# Editing an antibody Fv against a secreted Salinispora protein

The target is a secreted protein from Salinispora, or possibly one domain of it: MLLAATSVFAVALGFPGAAQADVVAQQNPDDVSIQSQDVWTEYWEGANLIGIGKFNADPVDAIPGDSIQACDYYPDGWRVEVRMDINPTGTWETDRVATTHGHKSPYCSPWEGGNLAEETPVLVKVCKVLDDSEEHCEDPVPGWA

The starting Fv, with its heavy chain (HC) and light chain (LC) each numbered sequentially: VH: QVQLQESGAEVMKPGASVKISCKATGYSITDYAMEWVKQRPGHGLEWIGEIKPSNGKTYYNEKFKGKATFTADTSSNTAYMQLSSLTSEDSAVYYCARRDGGMDYWGQGTTLTVSS VL: DIELTQSPATLSVTPGDSVSLSCRASQSIGNVLHWYQQKSHESPRLLIKYATYRESGIPSRFSGSGSGTDFTLSINSVETEDFGMYFCQQLSTKPFTFGGGTKLEIK

All structures and outcomes here are computational predictions, and none has been tested by experiment.

## Variant 1: LC Asn31Asp

With LC Asn31Asp, in CDR-L1, predicted affinity increases. The asparagine hydrogen-bonds to Tyr73, in a target loop, and the aspartate keeps that bond while also resting against the tyrosine. A carboxylate is a good hydrogen-bond acceptor of nearly the same shape as the amide, which may explain the better fit. The pose shifts and LC Thr93 loses its hydrogen bond to target Asn48. This variant becomes the working design.

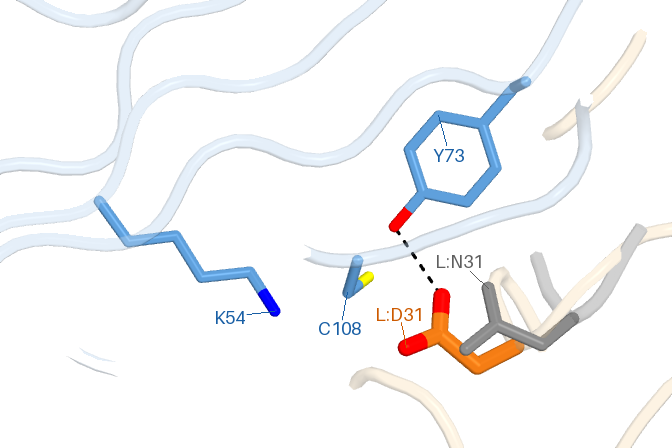
LC Asn31Asp with target Lys54, Tyr73 and Cys108, showing the old side chain in gray, the new one in orange and target residues in blue. In every panel, a dashed line is a polar contact in that particular model; only those that persist from model to model count as bonds in the text.

## Variant 2: HC Tyr32Asn and HC Asp104Ser

Combining HC Tyr32Asn in CDR-H1 with HC Asp104Ser in CDR-H3 leaves predicted affinity about the same. Neither position makes a lasting contact with the target, before or after, which is probably why losing a ring and a charge matters so little. The working design is unchanged.

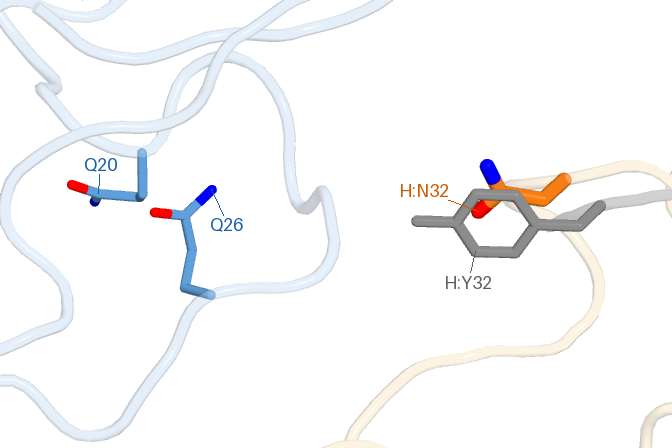
HC Tyr32Asn with target Gln20 and Gln26.

## Variant 3: HC Gly101Ala and LC Ser92Leu

The variant with HC Gly101Ala and LC Ser92Leu comes out ahead in the prediction. In CDR-H3, the glycine only grazes target Glu42, whereas the alanine sits against target Trp40. In CDR-L3, the leucine retains the serine's main-chain hydrogen bond with target Leu49 and adds side-chain contact with Leu49 and Tyr73.

Both edits bring nonpolar carbon to hydrophobic parts of the target, so either could account for the gain. As the pose adjusts, LC Tyr53 gains a hydrogen bond to target Lys54 and LC Tyr50 loses one to target Glu42. Both edits enter the working design.

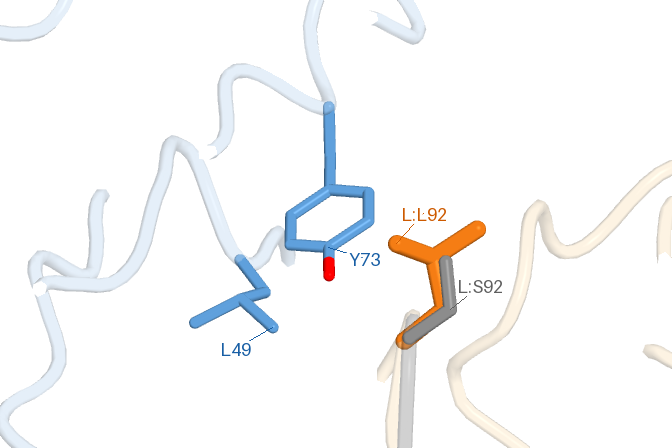
LC Ser92Leu with target Leu49 and Tyr73.

## Variant 4: HC Asp100Tyr and LC Leu92Asp

Predicted affinity decreases when HC Asp100Tyr is paired with LC Leu92Asp. In CDR-H3, an aspartate that hardly reaches target Trp40 becomes a tyrosine that lies against it and hydrogen-bonds to the backbone of target Asp38 and Trp40. LC Asp92 keeps the main-chain bond to target Leu49 but gives up the leucine's packing against Leu49 and Tyr73.

The pose moves, restoring the bond between LC Tyr50 and target Glu42. A charge beside the hydrophobic patch may cost more than the new contacts return, though the two edits cannot be judged separately. Neither is kept.

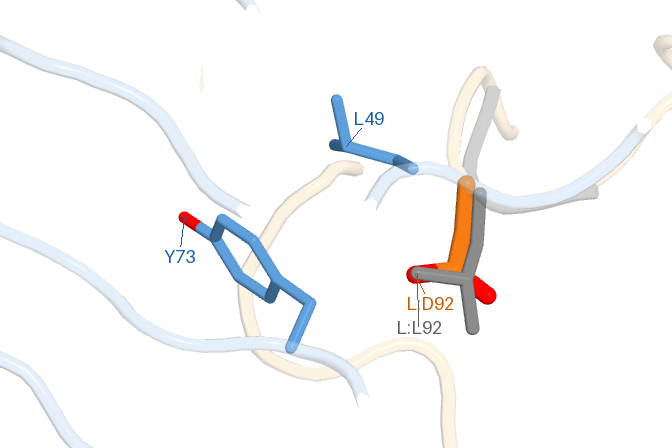
LC Leu92Asp with target Leu49 and Tyr73.

## Variant 5: LC Tyr53Phe and LC Phe96Arg

Together, LC Tyr53Phe and LC Phe96Arg fall far behind the working design in the prediction. In CDR-L2, Phe53 still contacts target Trp40 and Ile63 and also reaches Trp111, but without a hydroxyl it loses the hydrogen bond to target Lys54. In CDR-L3, Arg96 lies against target Trp44, as the phenylalanine does.

Arginine can stack on tryptophan, but here it brings a charge with no evident salt-bridge partner. That, the missing hydroxyl or both could explain the drop. The pose shifts and LC Tyr50 again bonds to target Glu42. Both edits are discarded.

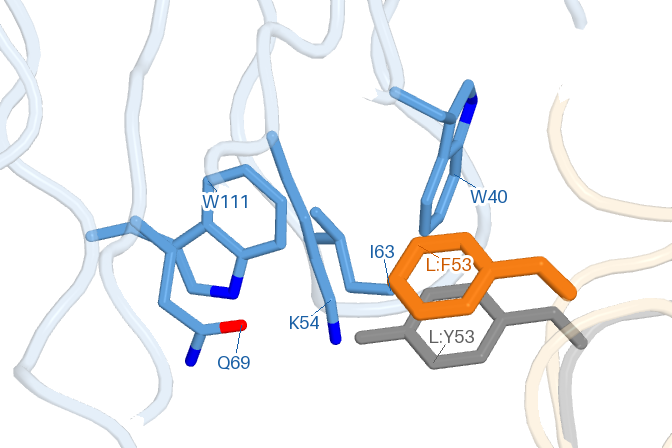
LC Tyr53Phe with target Trp40, Lys54, Ile63 and Trp111.

## Variant 6: LC Tyr53Ala

LC Tyr53Ala decreases predicted affinity. In the shifted pose the alanine still touches target Trp40, but the contact with Ile63 and the hydrogen bond to Lys54 are gone. A methyl group seems too short to bridge these target residues as the tyrosine does. Tyr53 stays.

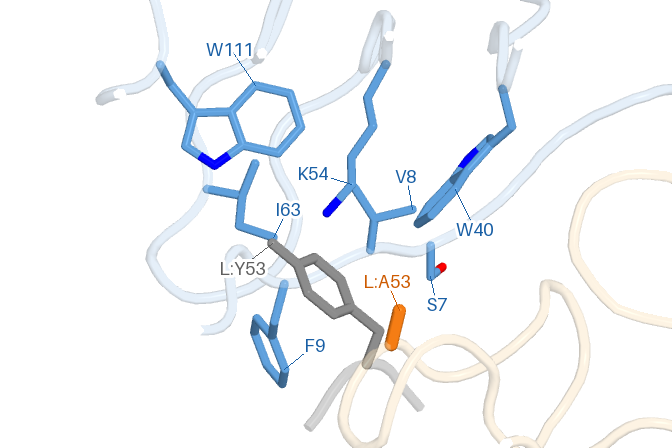
LC Tyr53Ala with target Trp40, Lys54, Ile63 and Trp111.

## Variant 7: HC Arg99Val

With HC Arg99Val, in CDR-H3, the variant comes out behind in the prediction. The arginine forms a salt bridge with Glu42 on a target strand, while the short, neutral valine has no consistent target contact.

The pose rearranges so that LC Asp31 forms a salt bridge with target Lys54, and LC Tyr50 and Thr93 hydrogen-bond to target Glu42 and Asn48, respectively. These gains apparently do not make up for the arginine, which the working design retains.

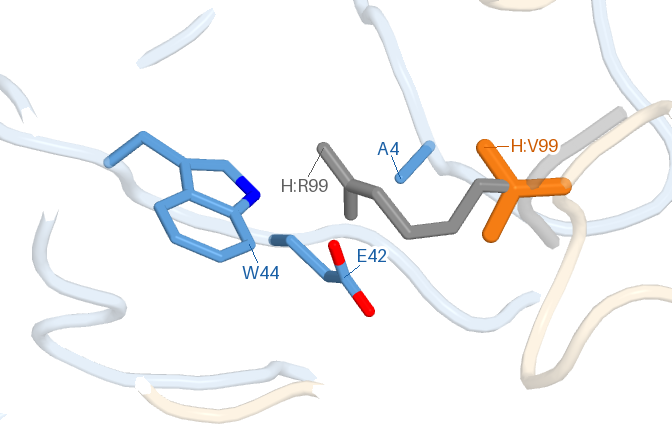
HC Arg99Val with target Glu42 and Trp44.

## Variant 8: LC Thr93Phe

Predicted affinity also decreases with LC Thr93Phe, in CDR-L3. The threonine nestles against target Ala47, but the phenylalanine meets target Asn48 instead, and the pose changes. A bulky ring may suit this spot less well than a compact side chain, although the contacts do not settle the cause. The edit is dropped.

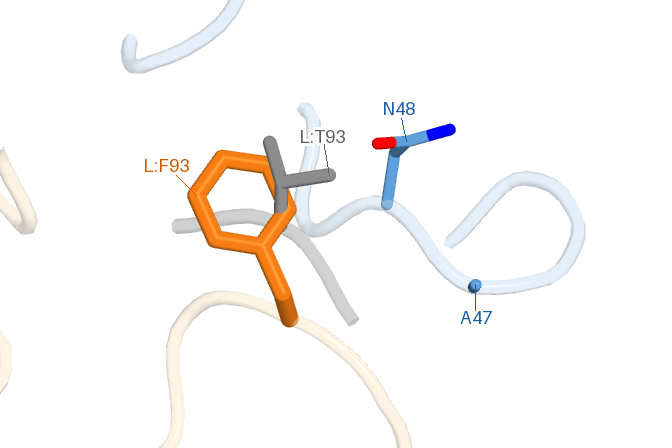
LC Thr93Phe with target Ala47 and Asn48.

## Variant 9: LC Leu92His

LC Leu92His trails the working design in the prediction. Histidine preserves the main-chain bond with target Leu49, touches target Tyr73 and adds a hydrogen bond to that tyrosine's backbone. However, it no longer packs against Leu49, and in the altered pose LC Tyr53 loses its bond to target Lys54.

Serine, aspartate and histidine at this position all lack the side-chain contact with Leu49, suggesting that nonpolar packing is worth more here than an extra polar bond. Leu92 remains.

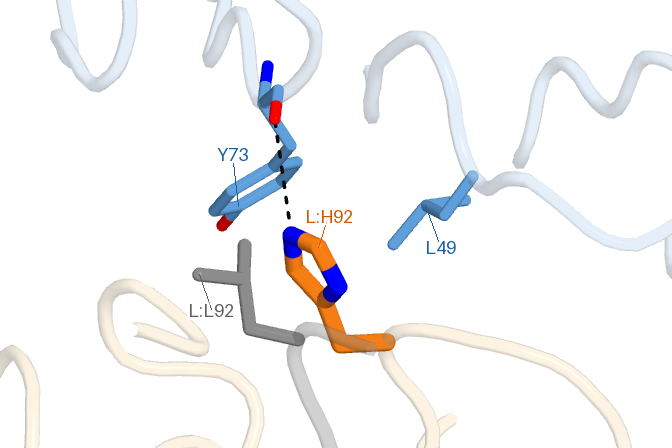
LC Leu92His with target Leu49 and Tyr73.

## Variant 10: LC Tyr50Leu

LC Tyr50Leu, in CDR-L2, makes little difference to predicted affinity. Leucine covers target Trp40 and Ile52 just as tyrosine does, and with a shift in pose LC Asp31 gains a salt bridge to target Lys54. Hydrophobic bulk may be enough at this position, though the salt bridge could be masking a loss. The working design keeps Tyr50.

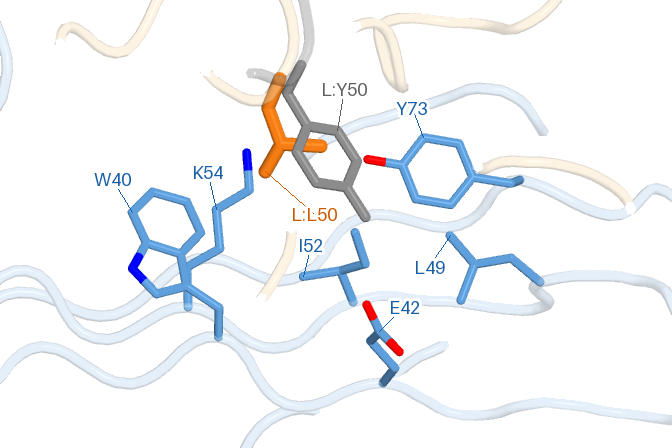
LC Tyr50Leu with target Trp40, Glu42, Ile52 and Lys54.

## Variant 11: HC Gly26Ser

The prediction for HC Gly26Ser, in CDR-H1, is roughly level with the working design. The pose moves, but neither glycine nor serine holds a contact with the target, consistent with a position outside the interface. The edit is not carried forward.

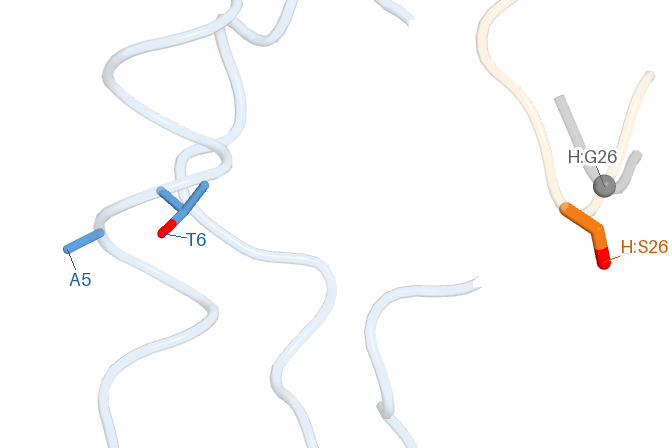
HC Gly26Ser with target Ala5 and Thr6.

## Variant 12: LC Gly30Ser and LC Glu55Leu

Predicted affinity increases with LC Gly30Ser and LC Glu55Leu together. In CDR-L1, the serine leans on target Tyr73, where glycine has no stable contact. Position 55, in CDR-L2, has no lasting target contact as either glutamate or leucine.

In the new pose LC Tyr50 also reaches target Tyr73, while LC Tyr53 loses its bond to target Lys54. Fuller packing around Tyr73 is a plausible explanation, but removing a negative charge near an acidic target could help too. Both edits join the working design.

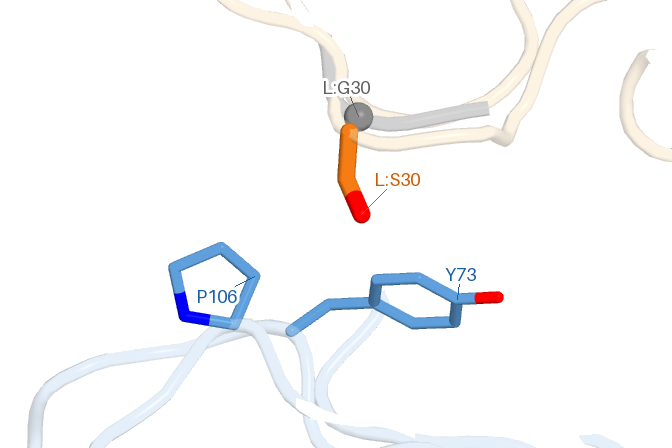
LC Gly30Ser with target Tyr73 and Pro106.

## Variant 13: LC Leu91Gly

LC Leu91Gly, in CDR-L3, comes out ahead in the prediction. Leucine and glycine both merely brush target Trp44 and Leu49, so the position's own contacts do not explain the gain.

The pose shifts, letting LC Tyr50 hydrogen-bond to target Glu42 and LC Leu92 settle back against target Leu49. Removing the side chain may give the loop room or flexibility to seat its neighbors better. This becomes the working design.

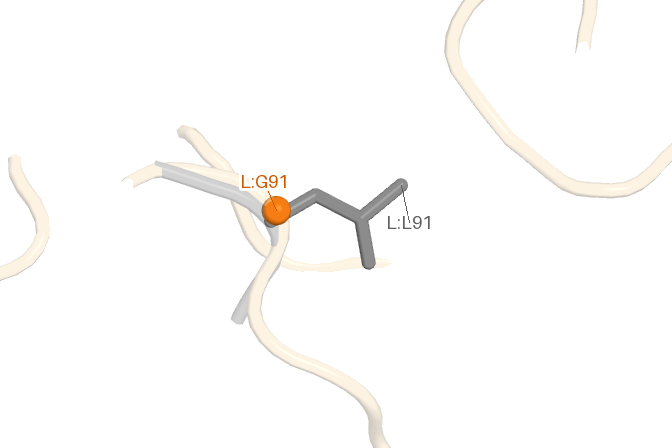
LC Leu91Gly, with no target residue near enough to be drawn.

## Variant 14: LC Tyr53Glu

LC Tyr53Glu lowers predicted affinity. In the current working design, the tyrosine hydrogen-bonds to target Asp38 and Asn56 and lies against Trp40, Val60 and Ile63. Glutamate keeps only the Trp40 contact as the pose changes.

Its charge may be unwelcome near Asp38, but neutral alanine also falls behind here, so losing the ring and its hydroxyl is the simpler explanation. Tyr53 is retained.

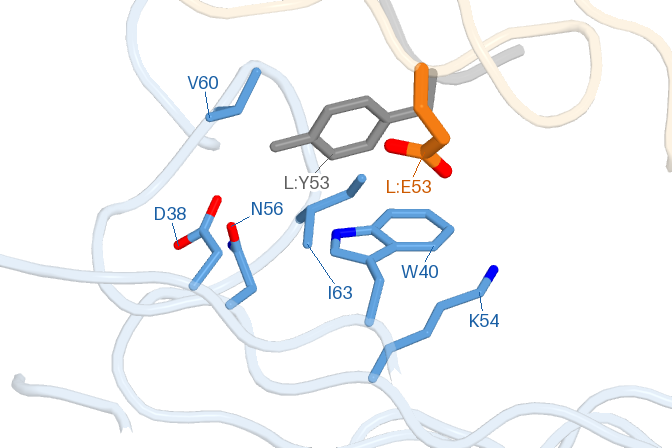
LC Tyr53Glu with target Asp38, Trp40, Asn56, Val60 and Ile63.

## Variant 15: HC Arg99Ala and HC Ala101Lys

The pair HC Arg99Ala and HC Ala101Lys comes out behind in the prediction. Ala99 loses the salt bridge to target Glu42 and makes no regular contact in its place. Lys101 keeps the alanine's contact with target Trp40, hydrogen-bonds to its backbone and touches Glu42, but forms no salt bridge.

The pose shifts, costing LC Tyr53 its bond to target Asn56 and LC Leu92 its packing on target Leu49. As with Arg99Val, the missing salt bridge is a likely cause, though the lysine may contribute. Neither edit is adopted.

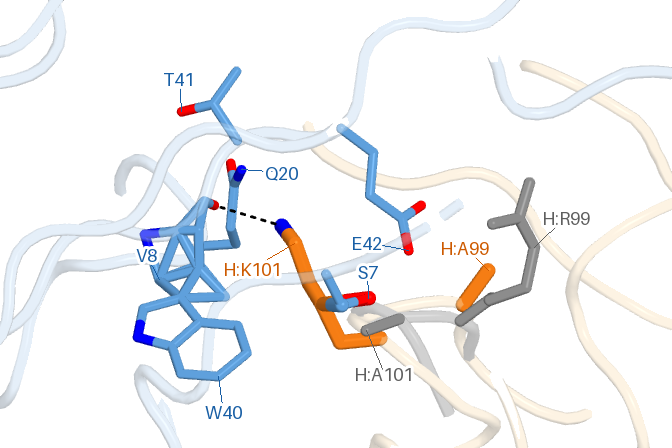
HC Arg99Ala and HC Ala101Lys with target Trp40, Thr41 and Glu42, with the old binder laid onto the new pose.

## Variant 16: LC Ser30Ala

With LC Ser30Ala, predicted affinity is essentially unchanged. Alanine keeps the contact with target Tyr73 and also touches target Pro106. The serine hydroxyl therefore appears dispensable, with either small side chain able to meet the ring. The working design keeps Ser30.

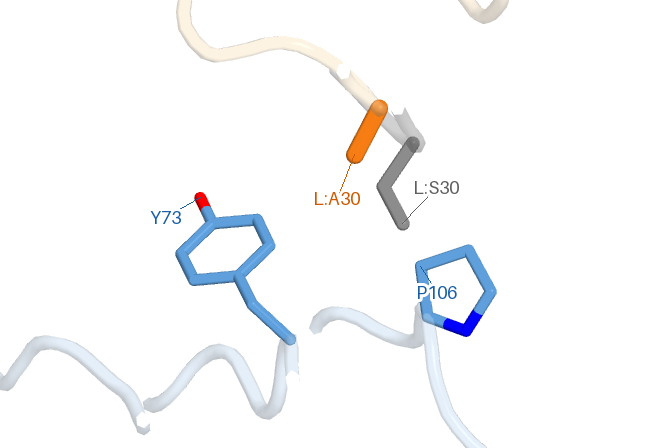
LC Ser30Ala with target Tyr73 and Pro106.

## The final design

The best design overall is variant 13, carrying HC Gly101Ala and LC Gly30Ser, Asn31Asp, Glu55Leu, Leu91Gly and Ser92Leu. It comes out far ahead of the start in the prediction, and its interface is modelled with confidence.

Its sequence is: VH: QVQLQESGAEVMKPGASVKISCKATGYSITDYAMEWVKQRPGHGLEWIGEIKPSNGKTYYNEKFKGKATFTADTSSNTAYMQLSSLTSEDSAVYYCARRDAGMDYWGQGTTLTVSS VL: DIELTQSPATLSVTPGDSVSLSCRASQSISDVLHWYQQKSHESPRLLIKYATYRLSGIPSRFSGSGSGTDFTLSINSVETEDFGMYFCQQGLTKPFTFGGGTKLEIK

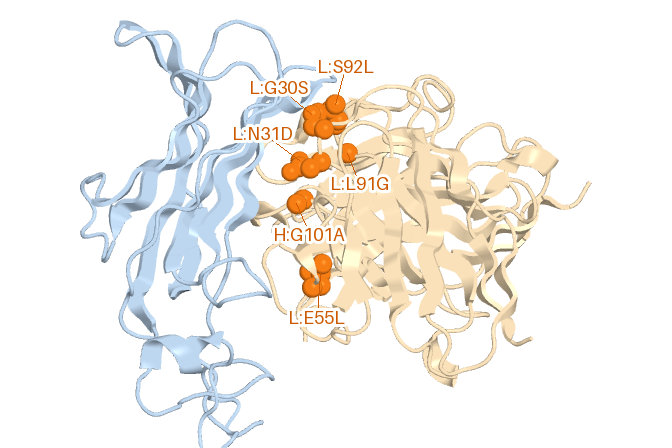
The whole final complex, with the target in pale blue, the binder in pale orange and side chains that differ from the start as orange spheres.

## What this target wants from a binder

The predictions favor an interface carried mostly by the light chain, with hydrophobic cover for the target's aromatic residues. Target Trp40 is met by HC Ala101 and LC Lys49, Tyr50 and Tyr53. Tyrosine is preferred at LC 53, where it offers both packing and hydrogen bonds, while LC 50 also tolerates leucine.

Around target Leu49 and Tyr73, the favored arrangement is a small side chain at LC 30, aspartate at 31 and leucine at 92, with glycine at 91 and the unedited Val32 alongside. Near target Trp44 and Ala47, it keeps LC Phe96 and the compact Thr93. LC Lys94 and HC Tyr59 also make contact there, but their importance is untested.

The charge pairing best supported by the predictions is HC Arg99 with target Glu42. LC Arg54 also pairs with target Asp61, though no variant probes it.

The predictions argue against shortening HC Arg99, removing the ring at LC 53, putting a polar residue at LC 92 or adding a bulky ring at LC 93. Arginine at LC 96 is suspect, although it appears only in combination. New hydrogen bonds alone are a poor guide, since several variants gain them and still lose predicted affinity.